The target is the transcription regulator AsnC/Lrp ligand binding domain-containing protein from Candidatus Bathyarchaeota.

Target sequence: MEQALILGKISHRVPKDIINKFRKIRGVSEANLIFGPYDFYATIQTETKERMGDIAFQIRSIEGVLDSLTCYVVSFSDIRPEATGSGIE

Starting nanobody, numbered sequentially along the chain: QVQLVESGGGSVQAGGSLRLSCAASGTLSGMDAVGWFRQAPGKEREGVAALFNSDGSTYYADSVKGRFTVSLDNAKNTVYLQMNSLKPEDTALYYCAALGQEPGFGYVYILKFYWGQGTQVTVSA

Computed backbone of the complex, before any changes:
Amino acid sequence: MEQALILGKISHRVPKDIINKFRKIRGVSEANLIFGPYDFYATIQTETKERMGDIAFQIRSIEGVLDSLTCYVVSFSDIRPEATGSGIE
Amino acid sequence: QVQLVESGGGSVQAGGSLRLSCAASGTLSGMDAVGWFRQAPGKEREGVAALFNSDGSTYYADSVKGRFTVSLDNAKNTVYLQMNSLKPEDTALYYCAALGQEPGFGYVYILKFYWGQGTQVTVSA
């Protein structure tokens, strides 16, 4: 199961129910409005990393989405050489 | 880096057809997705059509299904939008877009949208 985080900005001209449109997309596990430099987040779970692009494109295609950034989620075991097979206690 | 240049826009009467082209400086077949967005006057940019690299499937907005066809010519590194049965509500600035992976920070990769500058399509009644 592959995971990603999408952060994005929303036009002030669109209704707040835009978040429900994100939640209807297959592969979006969670989406909410936030305060900060971005206006929303969405979490993505998919079978493959290739399908993350499909979902990112679909979110960006919704009228009112002004910008988005998609970050792949990695586990620390994928980054550290000694993490594999050793952490069972 | 990918640079995208659209062409083929213009004015046409309702019911007419246009074919938009988008030439790219980088390989489009290696992108996660390629396609087209549009922005009508007074509205926000919206997705129109896309090709997804994950399974070769296509996406179309409901308003254009059955009328528009997106395609990719890998040999010419060009994505097309065939627009048939055009309506006045299709009047917009049309943007080519590509979504690709880019090195982020350290071990992290991000997906980045690359945009063309747009080509105007005007459909008169």

Every structure and binding outcome here comes from computational prediction, and none has been measured.

## Design 1

The binder's Asp32, in CDR1, only grazes target Gly53 and Tyr72. Leu111, in CDR3, packs against target Thr70 and Tyr72 and shares a backbone hydrogen bond with Thr70. What does Asp32Ser+Leu111Asp do?

Prediction: Predicted affinity decreases, and no reliable pose emerges. Putting a charge where leucine covered an aromatic ring may be costly, though the swaps cannot be separated. The starting nanobody remains the template on which further swaps are made.

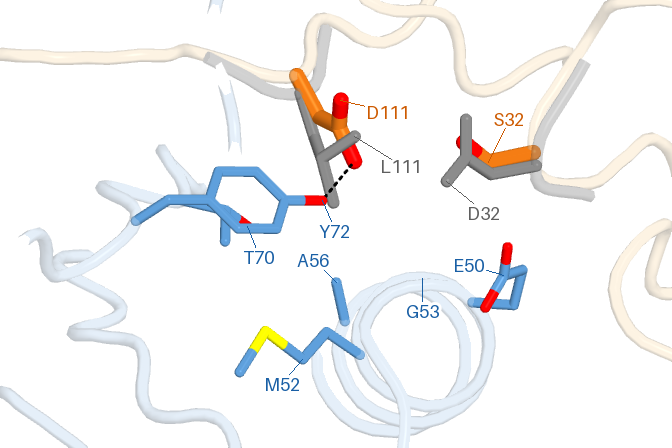
Leu111Asp and Asp32Ser near target Gly53, Thr70 and Tyr72, with old side chains gray, new ones orange and target residues blue. The close-ups each come from a single predicted structure, whose polar contacts are dashed; the text follows the consensus of the predictions, so the two can differ.

## Design 2

In the binder's CDR2, Asp55 sits near the like charge of target Asp54. Gly104 in CDR3 has no steady contact, and Leu111 rests on target Thr70 and Tyr72. How does Asp55Ser+Gly104Leu+Leu111Asp fare?

Prediction: It ranks lower than the template, with an uncertain placement. Any relief of charge repulsion appears insufficient, and losing leucine's packing is again a possible cost.

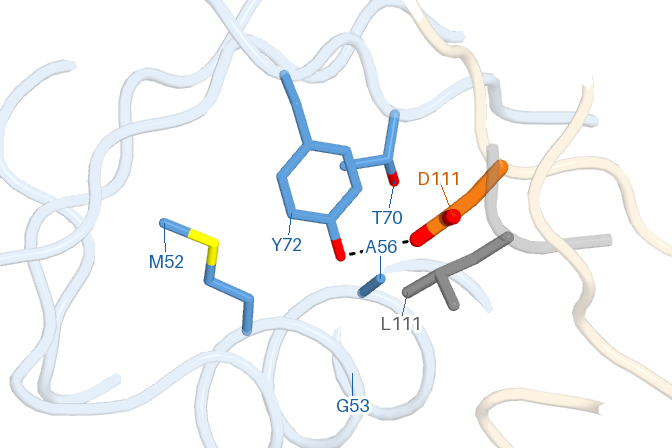
Leu111Asp beside target Ala56, Thr70 and Tyr72.

## Design 3

The binder's Ile110 packs against target Leu69, while Leu111 lies on target Thr70 and Tyr72. What follows from Ile110Arg+Leu111Asp?

Prediction: The pair is predicted to be tolerated, ranking about level, and the template stays. Arg110 still covers target Leu69. Asp111 hydrogen bonds to target Ser68 and Thr70, and its backbone now pairs with Ser68, while the binder's Tyr109 pairs with Thr70. CDR3 seems to slide along the target strand, giving the aspartate polar partners that may offset the lost leucine.

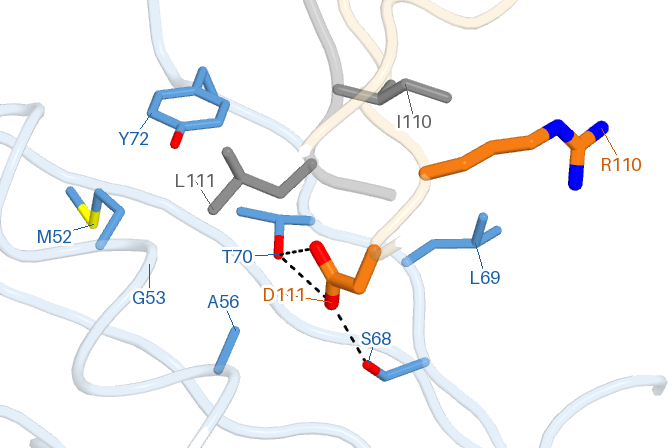
Leu111Asp and Ile110Arg along target Ser68, Leu69, Thr70 and Tyr72.

## Design 4

The binder's Gly35, in CDR1, brushes target Phe57. In CDR3, Leu99 packs against target Gly53 and Phe57, and Tyr109 against target Tyr72. Where does Gly35Ser+Leu99Met+Tyr109Val rank?

Prediction: This is a poorer predicted binder, without a dependable pose. Valine may be too short to replace the tyrosine ring, or the other swaps may disturb the fit around target Phe57.

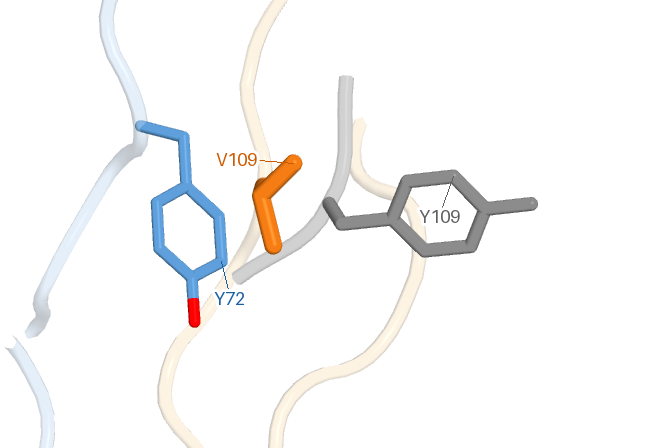
Tyr109Val near target Tyr72, with the variant laid onto the template's pose.

## Design 5

The binder's Tyr109 lies against target Tyr72, and Ile110 against target Leu69. What is the effect of Tyr109Trp+Ile110Gln?

Prediction: Predicted affinity is essentially unchanged, so the template is kept. Trp109 preserves the packing on target Tyr72, while Gln110 only skims target Leu69, Thr70 and Tyr72. Another aromatic ring apparently serves at 109, and isoleucine seems dispensable at 110.

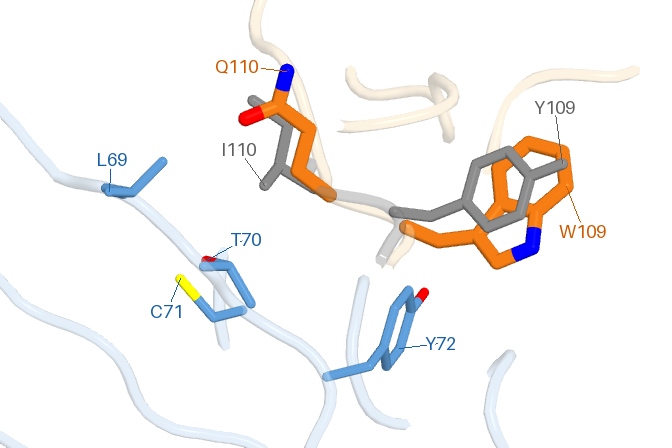
Tyr109Trp and Ile110Gln beside target Leu69, Thr70 and Tyr72.

## Design 6

Ser54, in the binder's CDR2, touches target Glu50 and hydrogen bonds to target Asp54. Leu111 packs against target Thr70 and Tyr72. How does Ser54Trp+Leu111Tyr compare?

Prediction: Predicted affinity falls, and the complex cannot be modelled with confidence. Both swaps add bulk at occupied sites, and tryptophan removes a hydroxyl suited to an acidic patch. Either could be responsible.

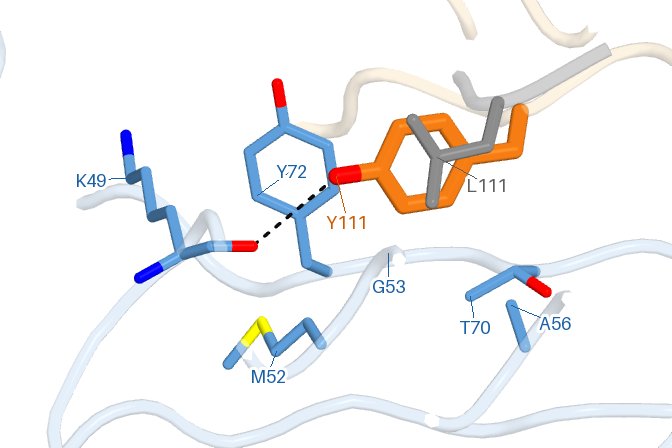
Leu111Tyr among target Met52, Ala56, Thr70 and Tyr72.

## Design 7

The binder's Asp32 lightly touches target Gly53 and Tyr72. Phe52, in CDR2, packs against target Asp54 and Phe57, and Tyr107, in CDR3, against target Ile79. What happens with Asp32Ile+Phe52Arg+Tyr107Phe?

Prediction: The combination is predicted to be damaging and yields no trustworthy pose. Arginine could in principle pair with target Asp54, but it may be a poor substitute for a ring against target Phe57. The other swaps may contribute.

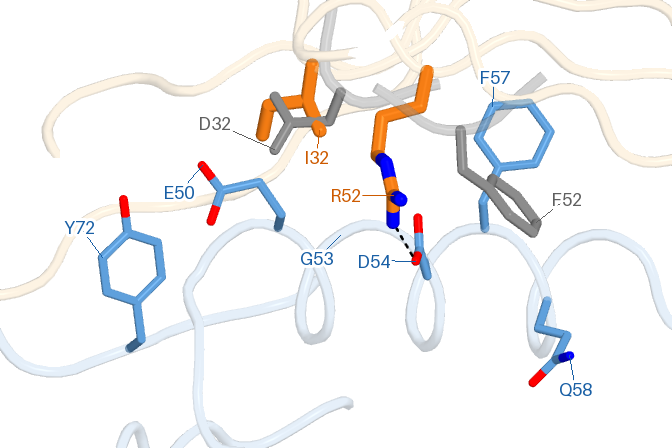
Phe52Arg and Asp32Ile near target Gly53, Asp54, Phe57 and Tyr72.

## Design 8

The binder's Gly35 is just within reach of target Phe57, and Tyr107 leans on target Ile79. What comes of Gly35Lys+Tyr107Glu?

Prediction: The design ranks lower, and its position on the target is unresolved. Both swaps bring charge toward hydrophobic side chains, and lysine may also lack room where glycine sat.

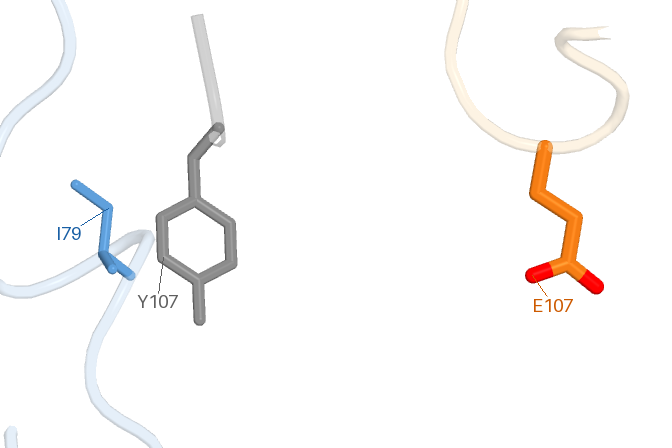
Tyr107Glu near target Ile79, with the variant laid onto the template's pose.

## Design 9

The binder's Asp32 makes glancing contact with target Gly53 and Tyr72, and Ile110 packs against target Leu69. What does Asp32Ser+Ile110Arg do?

Prediction: Predicted affinity increases, and this design becomes the template. Arg110 keeps the contact with target Leu69, Ser32 grazes target Gly53 and Asp54, and the binder's Gln101 loses its hydrogen bond to target Tyr72. These contacts do not explain the gain. Removing a negative charge and adding a positive one may suit this rather acidic target surface.

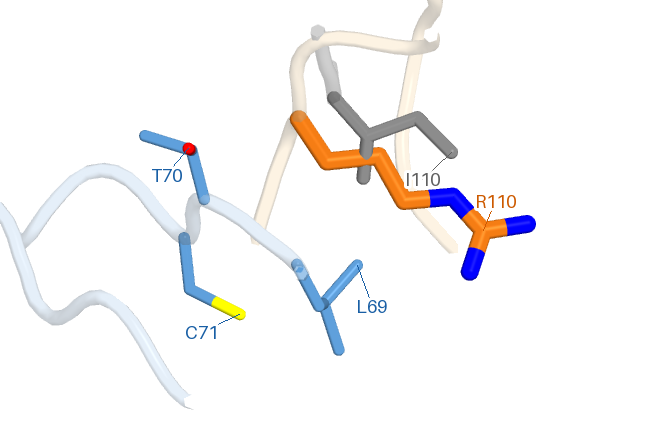
Ile110Arg beside target Leu69, Thr70 and Cys71.

## Design 10

The binder's Leu99 covers target Gly53 and Phe57, and Tyr107 meets target Ile79. How does Leu99His+Tyr107His fare?

Prediction: Predicted affinity falls sharply, leaving no credible pose. Histidine is more polar than either original residue and probably serves one or both of these hydrophobic contacts poorly.

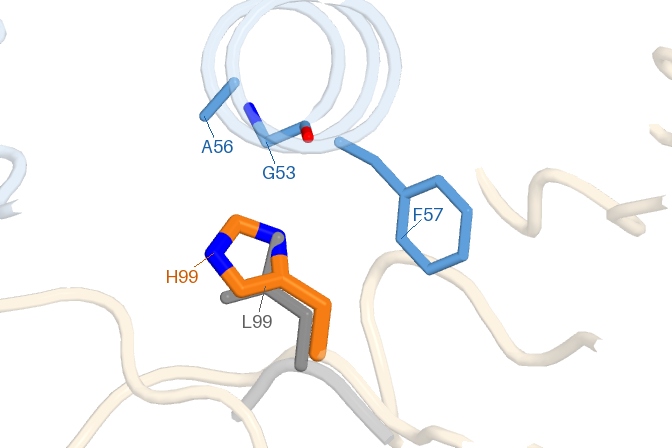
Leu99His facing target Gly53, Ala56 and Phe57.

## Design 11

In the binder's CDR3, Gln101 now only brushes target Tyr72, while Arg110 packs against target Leu69. Where does Gln101Lys+Arg110Ser rank?

Prediction: It is a better predicted binder and takes over as the template, retaining Ser32. Lys101 just reaches target Glu50, and Ser110 has no steady partner. The binder's Tyr107 trades packing on target Ile79 for a backbone hydrogen bond to target Asp78, Val108 meets target Val74, and Phe52 adds target Gln58. The gain may reflect this resettling or lysine's attraction to the acidic helix.

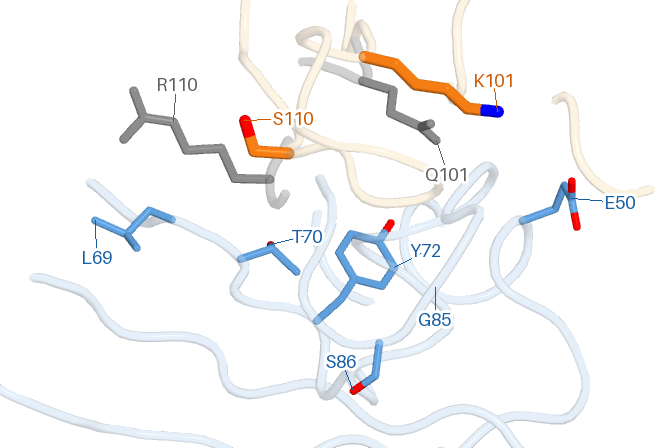
Arg110Ser and Gln101Lys near target Glu50, Leu69, Thr70 and Tyr72.

## Design 12

The binder's Ser110 makes no lasting contact, and Leu111 packs against target Thr70 and Tyr72. What follows from Ser110Arg+Leu111Asp?

Prediction: Predicted affinity decreases, and Design 11 remains the template. Asp111 hydrogen bonds to target Thr70 and Tyr72, but Arg110 hardly reaches target Leu69. The binder's Tyr107 loses its bond to target Asp78, and Val108 leaves target Val74 and Asp78. In this arrangement, the new polar contacts seem not to repay the lost packing.

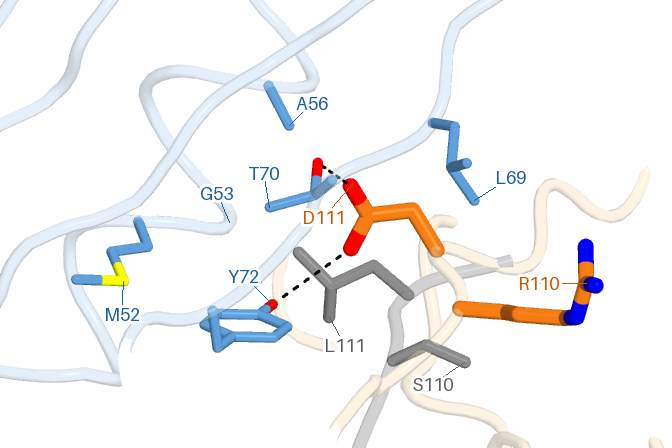
Leu111Asp and Ser110Arg near target Leu69, Thr70 and Tyr72.

## Design 13

Neither Gly104 nor Ser110 in the binder's CDR3 has a steady partner, while Leu111 rests on target Thr70 and Tyr72. What is the effect of Gly104Leu+Ser110Arg+Leu111Asp?

Prediction: Predicted affinity rises greatly, and all three swaps join Ser32 and Lys101 in the new template. Leu104 and Arg110 pack against target Leu69, and Arg110 forms a salt bridge with target Asp67. Asp111 hydrogen bonds to target Ser68 and Thr70, its backbone pairing with Ser68 as in Design 3. The binder's Asp55 gains contact with target Arg51, and Tyr59 with target Gln58 and Ser61.

Only Gly104Leu separates this design from Design 12, so it makes the difference here, perhaps by bracing CDR3 where Arg110 and Asp111 both find partners. It appears to need that context, since Design 2 also carries Leu104 and Asp111.

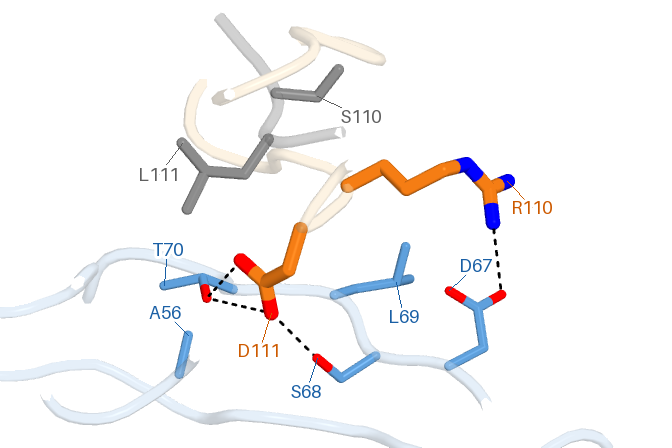
Leu111Asp and Ser110Arg along target Asp67, Ser68, Leu69 and Thr70, with the old binder laid onto the new pose.

## Design 14

The binder's Ser54 touches target Glu50 and Arg51 and hydrogen bonds to target Asp54. Leu99 packs against target Gly53 and Phe57. Tyr109 pairs its backbone with target Thr70 and packs against target Tyr72. How does Ser54Thr+Leu99Phe+Tyr109Leu compare?

Prediction: It ranks far lower, with no convincing pose. The swaps broadly preserve polarity, so shape is the likelier problem: phenylalanine may crowd the target helix, or leucine may miss the ring contact at 109.

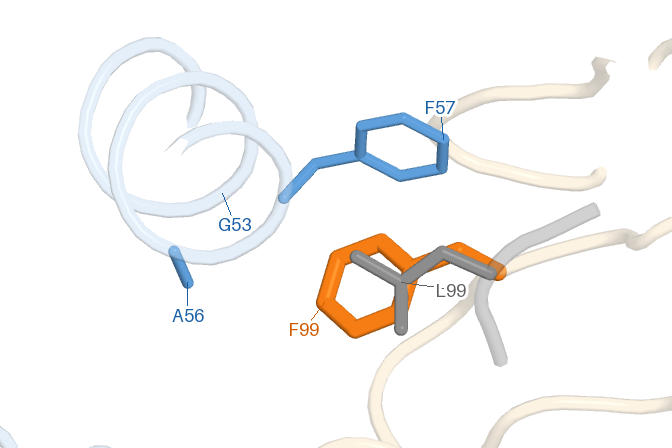
Leu99Phe facing target Gly53, Ala56 and Phe57.

## Design 15

In the binder's CDR2, Phe52 packs against target Asp54, Phe57 and Gln58, and Tyr59 against target Gln58 and Ser61. Asp111 hydrogen bonds to target Ser68 and Thr70. What happens with Phe52Ile+Tyr59Val+Asp111Leu?

Prediction: This is a much poorer predicted binder that finds no reliable placement. Both CDR2 rings shrink to branched side chains, and leucine cannot make aspartate's side-chain hydrogen bonds. Any of these losses may matter.

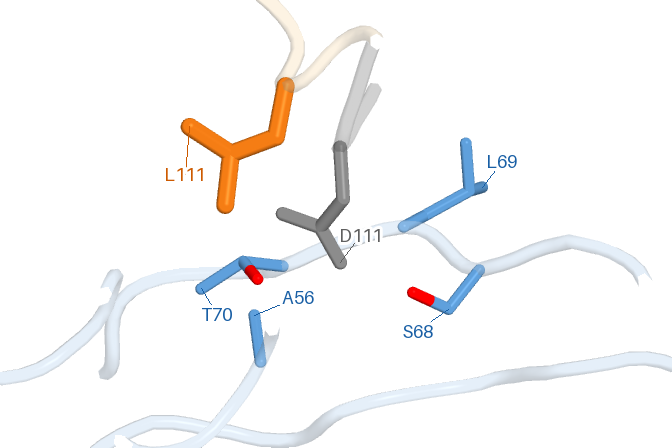
Asp111Leu near target Ser68, Leu69 and Thr70, with the variant laid onto the template's pose.

## Design 16

The binder's Asp55 forms a salt bridge with target Arg51, close to target Asp54. Tyr107 pairs its backbone with target Tyr72 and packs against target Val74 and Ile79. What comes of Asp55Glu+Tyr107Met?

Prediction: Predicted affinity decreases steeply. Glu55 has no steady contact, and Met107 keeps the backbone bond and target Val74 but loses Ile79. The binder's Ser54 and Leu104 also lose their packing. The salt bridge may depend on side-chain length as well as charge, and methionine may not fill the ring's space.

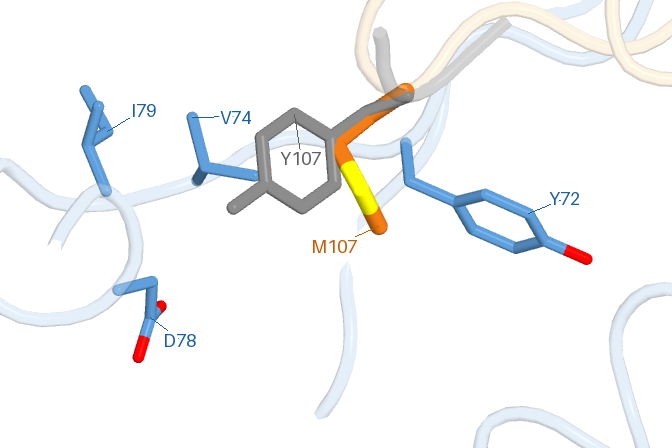
Tyr107Met beside target Tyr72, Val74 and Ile79.

## Design 17

The binder's Phe52 spans target Asp54, Phe57 and Gln58, Leu99 covers target Gly53 and Phe57, and Tyr107 packs against target Val74 and Ile79. Where does Phe52Gly+Leu99Gln+Tyr107Phe rank?

Prediction: The set is predicted to be severely damaging. Gly52 only grazes target Asp54. Gln99 still touches target Phe57 and hydrogen bonds to the helix backbone, while Phe107 preserves the tyrosine's contacts. Reduced hydrophobic cover around target Phe57 is therefore the likelier cause.

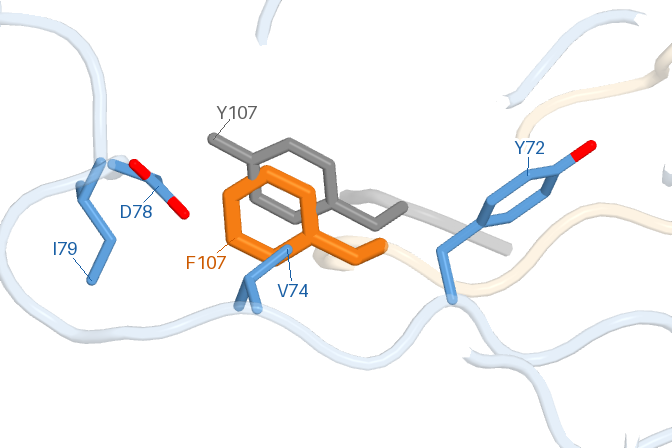
Tyr107Phe beside target Tyr72, Val74 and Ile79.

## Design 18

The binder's Phe52 lies across target Asp54, Phe57 and Gln58, and Phe113, in CDR3, packs against target Phe57 and Arg60. How does Phe52Leu+Phe113Leu fare?

Prediction: Predicted affinity falls a long way, and the pose shifts. Leu52 retains only target Asp54, while Leu113 touches target Phe57, Arg60 and Ser61. The binder's framework Glu44 loses its hydrogen bonds to target Ser11 and Glu63 and pairs with target Lys21 instead. Hydrophobicity alone seems insufficient, and one or both rings probably help set the binder's orientation.

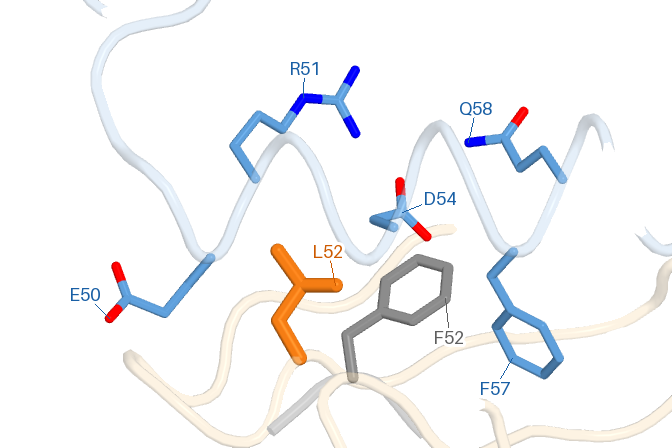
Phe52Leu near target Asp54, Phe57 and Gln58.

## Design 19

The binder's Tyr107 packs against target Val74 and Ile79, and Tyr109 against target Tyr72. Their backbones pair with target Tyr72 and Thr70, respectively. What does Tyr107Val+Tyr109Asn do?

Prediction: The design ranks much lower. The backbone bonds survive, but Val107 misses target Ile79, Asn109 no longer packs against target Tyr72, and the binder's Leu104 leaves target Leu69. Strand pairing appears to need side-chain packing in support.

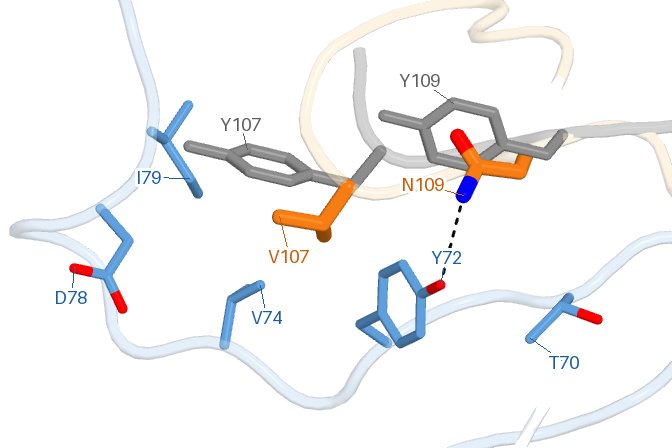
Tyr107Val and Tyr109Asn along target Thr70, Tyr72, Val74 and Ile79.

## What the predictions favor

Design 13 is the best overall, carrying Asp32Ser+Gln101Lys+Gly104Leu+Ile110Arg+Leu111Asp relative to the start. It is a far better predicted binder than the starting nanobody, with a confidently modelled interface.

Final sequence: QVQLVESGGGSVQAGGSLRLSCAASGTLSGMSAVGWFRQAPGKEREGVAALFNSDGSTYYADSVKGRFTVSLDNAKNTVYLQMNSLKPEDTALYYCAALGKEPLFGYVYRDKFYWGQGTQVTVSA

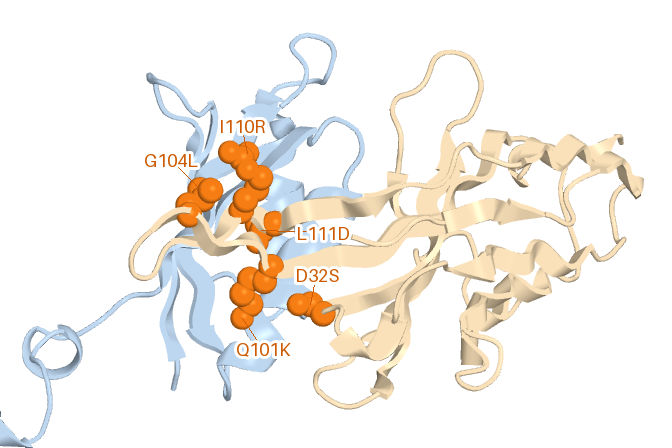
The whole final complex, with the target pale blue, the binder pale orange and side chains that differ from the start as orange spheres.

On the target's helix, the predictions favor close hydrophobic cover of Phe57, supplied by the binder's Ala33, Phe37, Ala50, Leu99 and the rings of Phe52 and Phe113. Nearby, short polar side chains suit the charged surface: the binder's Ser54 bonds to target Asp54, and its Asp55 to target Arg51.

Along the target's strand, they favor backbone pairing through binder positions 107, 109 and 111. Aromatic rings at 107 and 109 cover target Val74, Ile79 and Tyr72, and Leu104 packs against target Leu69. Arg110 reaches target Asp67, and Asp111 bonds to target Ser68 and Thr70, but this charged pair is predicted to be advantageous only with Leu104 alongside.

The predictions disfavor shrinking the aromatic residues, putting polar or charged groups against target Phe57 or Ile79, enlarging binder positions 35, 54 or 55, and introducing Asp111 without its supporting neighbors. Because the swaps come in groups, most of these preferences remain inferences about individual positions.